Client: This site mixes acidic side chains, a few basic ones and aromatic surfaces. How can a minibinder satisfy the charges while covering the greasy parts? The target is a clostridial protein N-acetyltransferase of the RimJ/RimL family.

Target sequence: MKKIFESENISYVEVSAELIPDYLTMVNDIEHVDRFIGGAHELYTEAQEAEWVQEQLREKKPVFSMIEKKSGRFIGNVELMNITGSAGELGIAITAAMQEKGYGTEAVKAITAYGMNTLGLNRVCLRTNLDNYRAIHVYEKCGFREFKRTAEHVCMEIFR

Starting binder: DRWDIEDDIERLFRRLMARLGGEDARRIRRAFRRFQRRMRQGDLNIRDIAAFRDYLRRQLEALR

Predicted structure:
Amino acid sequence: MKKIFESENISYVEVSAELIPDYLTMVNDIEHVDRFIGGAHELYTEAQEAEWVQEQLREKKPVFSMIEKKSGRFIGNVELMNITGSAGELGIAITAAMQEKGYGTEAVKAITAYGMNTLGLNRVCLRTNLDNYRAIHVYEKCGFREFKRTAEHVCMEIFR
Amino acid sequence: DRWDIEDDIERLFRRLMARLGGEDARRIRRAFRRFQRRMRQGDLNIRDIAAFRDYLRRQLEALR
């Protein structure tokens, strides 16, 4: 696995085929995953995850797998997507076994800093389901502020 | 703008799934799954996303 950057407890590594079992466990956990990824109720297959990994690598997308430093365990994925001009959209998913350990807050801060310092972004934004109170709280602690609310989502942003 | 279109897609899909069964439901579910995969891969621009919204609208309008 190729490390790209790190934070206090987390190494951010390039996505890889060796993590596909972890990706499948995370993305197919419908009860927990829908809060962060937004979801289909259909299960992803090994072939679909392999295709996803290859596409991210081929396009050199800013998507990273999070590895717990002390154990080597997979935490989840973070990404910046839909980058236009100096703005980008944050995505994060944490596998169920690693939730509620403070990694969400640490990861959101780290990917935001990466976007601003490495990619030159001036704005990071995100959407989450209205009832995802835990994620909203995490984002608020990271300095994100709500700027729009729809019937379906809370939309939040942070500026440099 | 883009997020408004994506919200529309989610609402349209839920309305279609509430009214459709059988082959029609499976067809729309497959189309939605393919759309989600392309979104996750980062393959779609705003025109592609709007086209899928328009596709779902037409499917819903075809119901009486």
């Amino acid at each position: 696995m190729k490390k790209i950057f790190e934070s206090e407890n987390i190494s951010y590594v390039e996505v890889s085929a060796e993590l596909i079992p972890d990706y499948l466990t995370m993305v197919n956990d419908i009860e927990h995953v829908d809060r962060f990824i937004g979801g289909a109720h259909e299960l992803y297959t090994e072939a679909q995850e392999a295709e996803w990994v290859q596409e991210q690598l081929r396009e050199k997308k800013p998507v990273f797998s999070m590895i717990e430093k002390k154990s080597g365990r997979f935490i989840g994925n973070v990404e910046l997507m839909n980058i236009t001009g100096s703005a980008g959209e944050l995505g994060i998913a944490i596998t169920a076994a690693m939730q509620e350990k403070g990694y969400g807050t640490e990861a959101v801060k780290a990917i935001t800093a990466y976007g601003m310092n490495t990619l030159g972004l001036n704005r990071v934004c995100l959407r989450t389901n209205l009832d995802n109170y835990r994620a909203i709280h995490v984002y608020e602690k990271c300095g994100f502020r709500e700027f729009k609310r729809t019937a379906e989502h809370v939309c939040m942003e942070i500026f440099r | 703008d883009r997020w408004d279109i994506e919200d529309d897609i989610e609402r349209l899909f839920r309305r279609l799934m509430a009214r459709l069964g059988g082959e029609d439901a499976r067809r729309i579910r497959r189309a939605f799954r393919r759309f989600q995969r392309r979104m996750r891969q980062g393959d779609l621009n705003i025109r592609d996303i709007a086209a899928f919204r328009d596709y779902l609208r037409r499917q819903l309008e075809a119901l009486r």

Consultant: Initially, binder helix 1 lies against the target's strands around R127, and helix 2 against its helix bearing W52. All structures and outcomes here are computed, not measured.

Client: Does W3N, in helix 1, raise predicted binding?

Consultant: It doesn't; it lowers it. Binder W3 hydrogen-bonds to target E89 and rests against C125, L126, R127, F147 and C155. Asparagine is probably too small to cover that patch, and no reliable pose emerges.

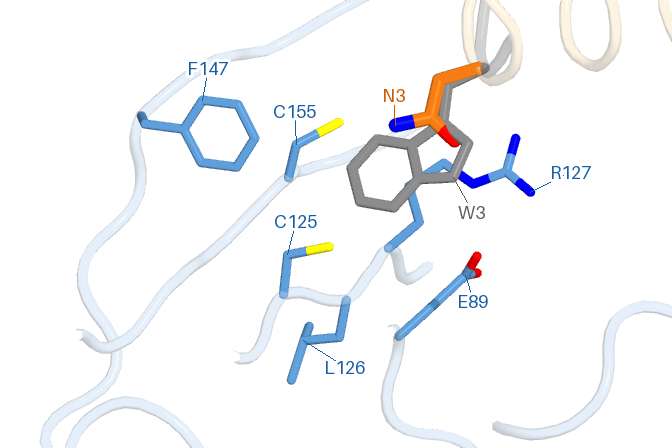
W3N beside target E89, R127 and F147, with the old side chain gray, the new orange and target residues blue. Dashes in these pictures mark polar contacts in a single prediction; some don't hold up in repeat predictions, and the text doesn't count them.

Client: With E6L, E10I and R40L together, is the modelled binder stronger or weaker?

Consultant: Weaker, with no dependable placement. The swaps remove salt bridges from binder E6 to target R127 and binder R40 to target E49, plausibly outweighing any relief of repulsion between binder E10 and target E152. No single swap can be blamed.

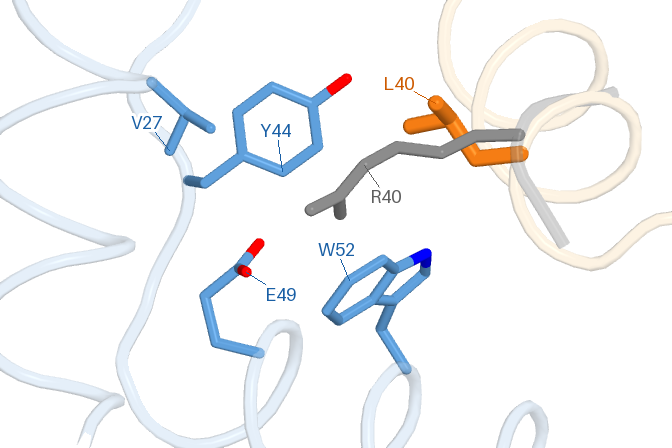
R40L near target Y44, E49 and W52.

Client: How would you classify expected binding after D4S?

Consultant: Decreased. Binder D4, in helix 1, forms a salt bridge with target K148. Neutral serine cannot replace that charge, which may be why the docking becomes uncertain.

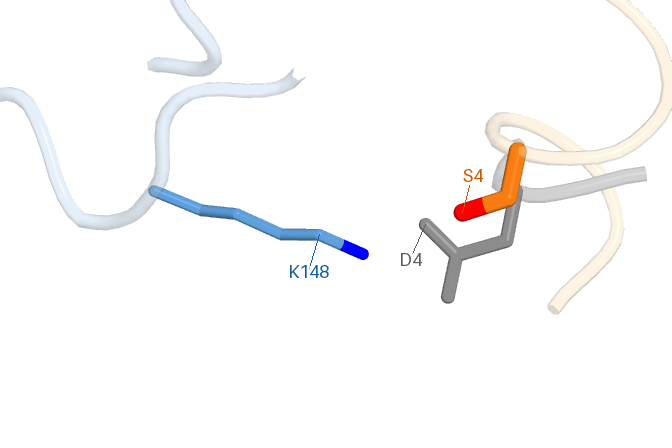
D4S and target K148.

Client: Does Q41Y, in helix 2, improve predicted binding?

Consultant: No, it reduces it. Binder Q41 lies against target W52 and E55, its backbone hydrogen-bonding to K61. The variant has no convincing pose; perhaps the rigid ring fits poorly.

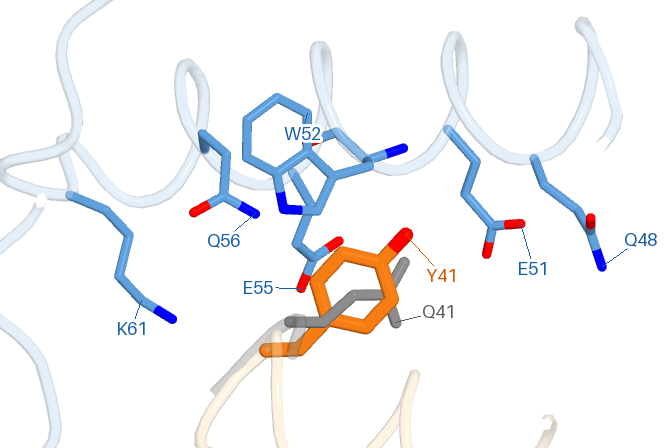
Q41Y near target W52, E55 and K61.

Client: Would R29Y, also in helix 2, model as stronger or weaker?

Consultant: Neither; comparable to before. The arginine has no steady partner. Tyrosine hydrogen-bonds to target D34 and touches F36, A40, H41 and E42, yet these contacts bring no clear benefit.

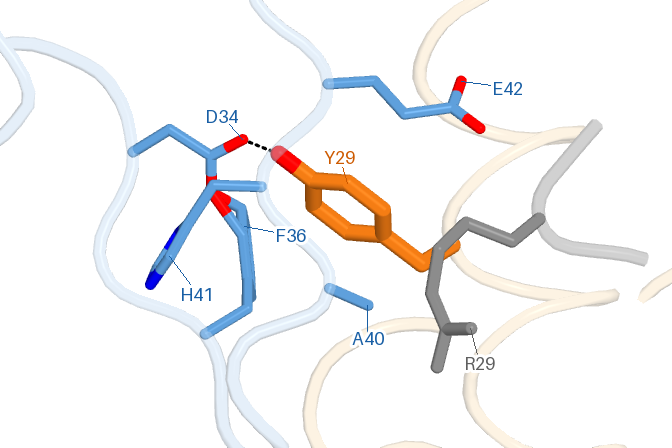
R29Y beside target D34, F36 and H41.

Client: What is the predicted effect of G42M, in the loop after helix 2?

Consultant: Binding decreases. Binder G42 only grazes target K61, and the variant finds no trustworthy pose. The loop may need glycine's flexibility or small size.

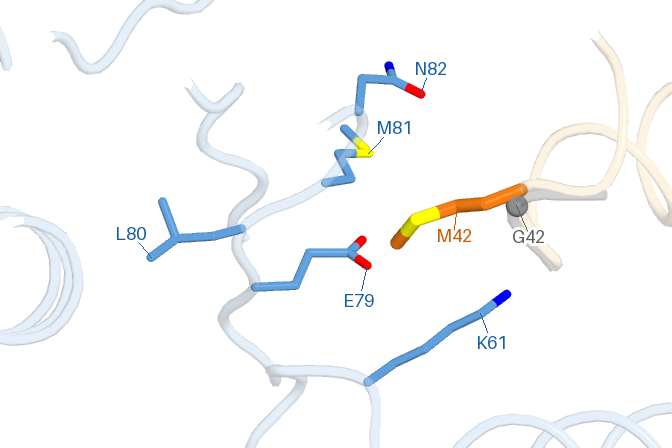
G42M near target K61 and N82.

Client: Does R37L, in helix 2, raise computed binding?

Consultant: It does, and this becomes the best design so far. Arginine leans on target Q48; leucine reaches Y44 too, suggesting a nonpolar side chain suits this spot. Binder R40 also gains contact with target Y44, though helix 1 gives up a couple of interactions.

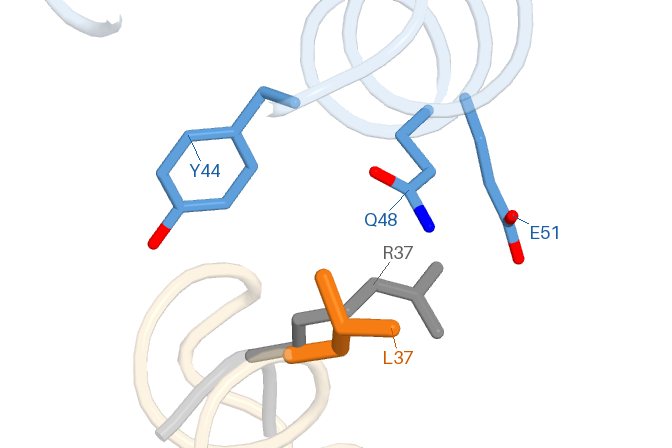
R37L with target Y44, Q48 and E51.

Client: Add Q41L to that: stronger or weaker?

Consultant: Stronger by prediction, so it stays. Leucine retains glutamine's contacts with target W52 and E55, adds E51, and hydrogen-bonds to K61 through its backbone. It probably covers the tryptophan and the glutamates' carbon stems well, without tyrosine's bulk.

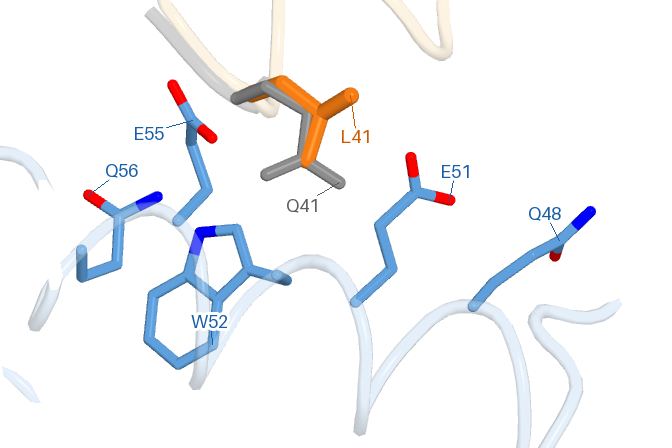
Q41L against target E51, W52 and E55.

Client: How does I9E, in helix 1, affect expected binding?

Consultant: It falls sharply, leaving no reliable pose. Binder I9 has no steady target contact, so contacts don't explain this. A charge here might disturb the binder's own core.

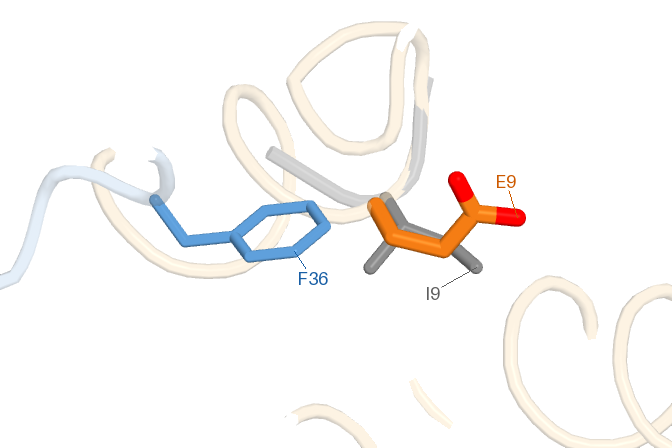
I9E and target F36.

Client: Do R30K, R33S and L37F, together in helix 2, raise predicted binding?

Consultant: They do, and all three enter the best design so far. Binder F37 keeps leucine's contacts with target Y44 and Q48 and extends to E51 and W52. Binder S33 still touches target E42 but loses arginine's salt bridge and hydrogen bonds, while position 30 remains without a steady partner. Broader aromatic packing is a plausible cause, but no variant isolates it.

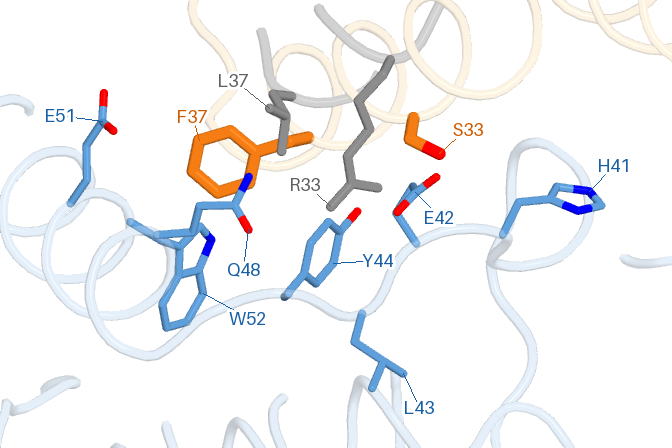
R33S and L37F near target E42, Y44 and W52.

Client: Is the modelled binder stronger or weaker with the loop swap D43V?

Consultant: About the same, so it isn't kept. Aspartate only brushes target E55 and K61. Valine settles against E55, but contacts elsewhere disappear, including binder R40's with target Y44, possibly cancelling any gain.

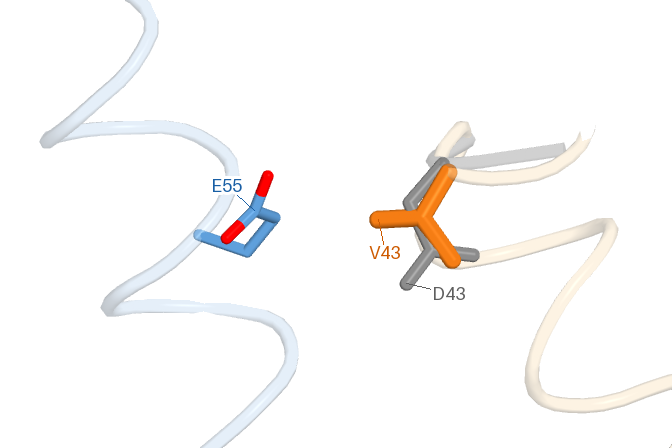
D43V beside target E55.

Client: How would you classify L41E?

Consultant: As a large predicted decrease. The backbone hydrogen bonds to target Q56 and K61 survive, but leucine's packing on W52 is lost. The new carboxylate sits near target E51 and E55, which likely repel it.

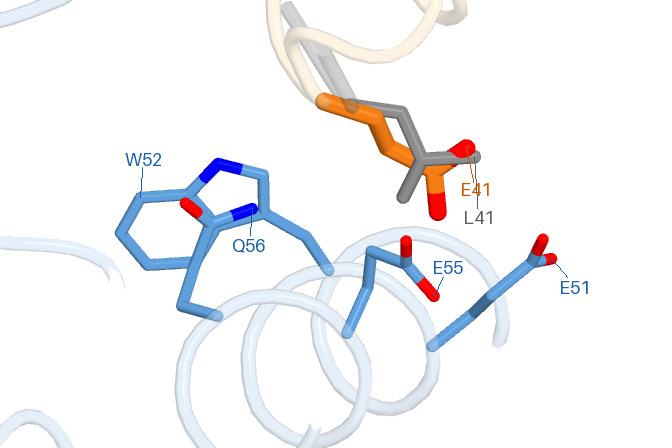
L41E among target E51, W52 and E55.

Client: Does D4Y raise expected binding?

Consultant: No, it lowers it greatly, and the placement becomes uncertain. Like serine, tyrosine forfeits the salt bridge to target K148. Small and large neutral replacements both fare worse, suggesting the charge matters.

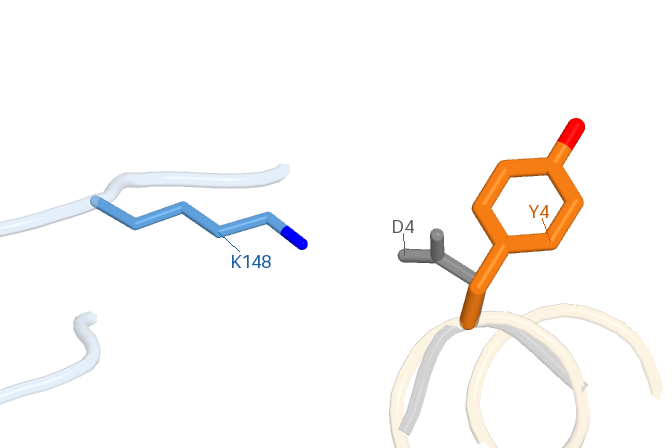
D4Y and target K148.

Client: Would R40I, in helix 2, give a stronger or weaker binder?

Consultant: Much weaker in the predictions. Binder R40 lies across target Y44 and W52 and pairs with E49. The variant docks differently, with isoleucine against target R127, F147 and C155, the patch binder W3 previously held. Arginine's combination of packing and charge may help set the orientation.

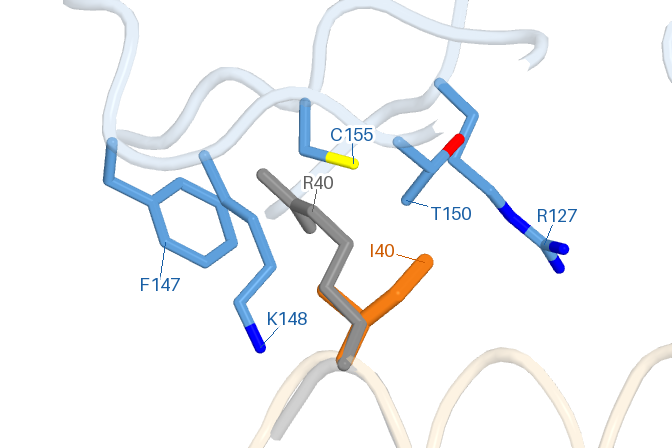
R40I with target R127, F147 and C155.

Client: And the computed effect of R40Y?

Consultant: A steep decrease, again with a changed pose. Tyrosine ends up against target R127, K148, T150 and C155, hydrogen-bonding to H153. A ring apparently cannot stand in for arginine's salt bridge to target E49.

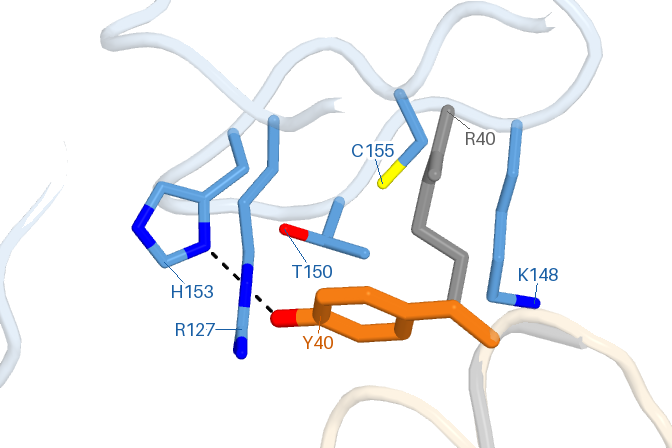
R40Y with target R127, K148 and H153.

Client: Does R29W raise predicted binding?

Consultant: It doesn't; binding is essentially flat, so arginine stays. Tryptophan presses on target H41 and E42, which arginine only skims, but binder Q36 loses its hydrogen bond to the backbone of target I37. As with tyrosine, extra contact yields no clear advantage.

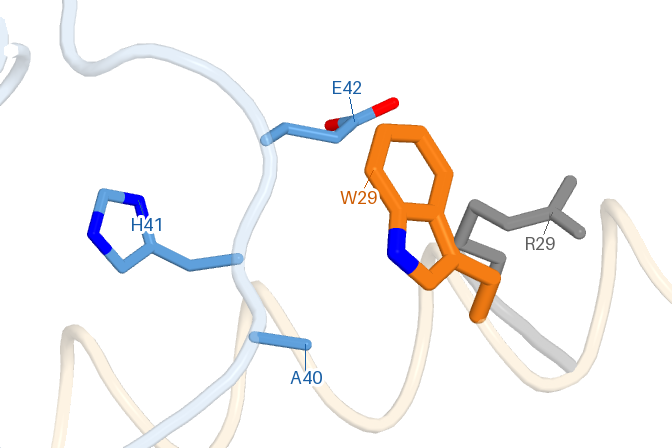
R29W beside target A40, H41 and E42.

Client: Which design comes out best overall?

Consultant: The one carrying R30K, R33S, R37F and Q41L. Its predicted binding is far better than the starting design's, and its modelled interface is confident.

Final binder: DRWDIEDDIERLFRRLMARLGGEDARRIRKAFSRFQFRMRLGDLNIRDIAAFRDYLRRQLEALR

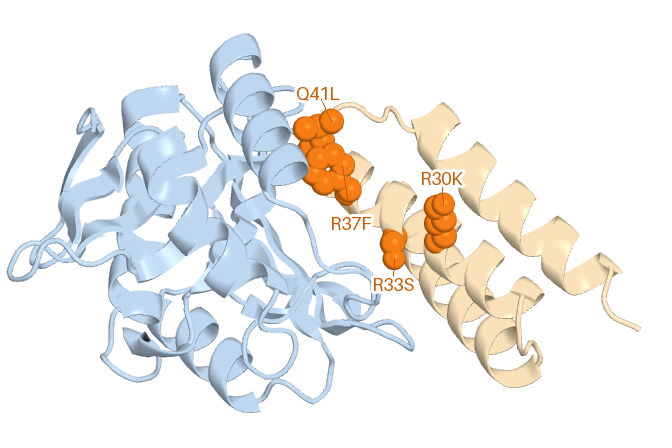
The final complex, target pale blue and binder pale orange, with side chains that differ from the start as orange spheres.

Client: So what does this target want from a binder?

Consultant: The predictions favor two anchored regions. In helix 1, keep the large W3 ring on the target's strands and an acid at position 4 for target K148. Binder E6 and D7 pair with target R127, and binder R11 and R14 with target E152, though none is varied alone.

In helix 2, they favor leucine or phenylalanine at 37 and leucine at 41, covering the target's surface around Y44 and W52, with arginine at 40 reaching target E49. Binder I9 and G42 seem best left alone, while the swaps tried at 29 and 43 change little. Avoid an acid or tyrosine at 41, shrinking W3, and trading the charges at 4 and 40 for neutral side chains.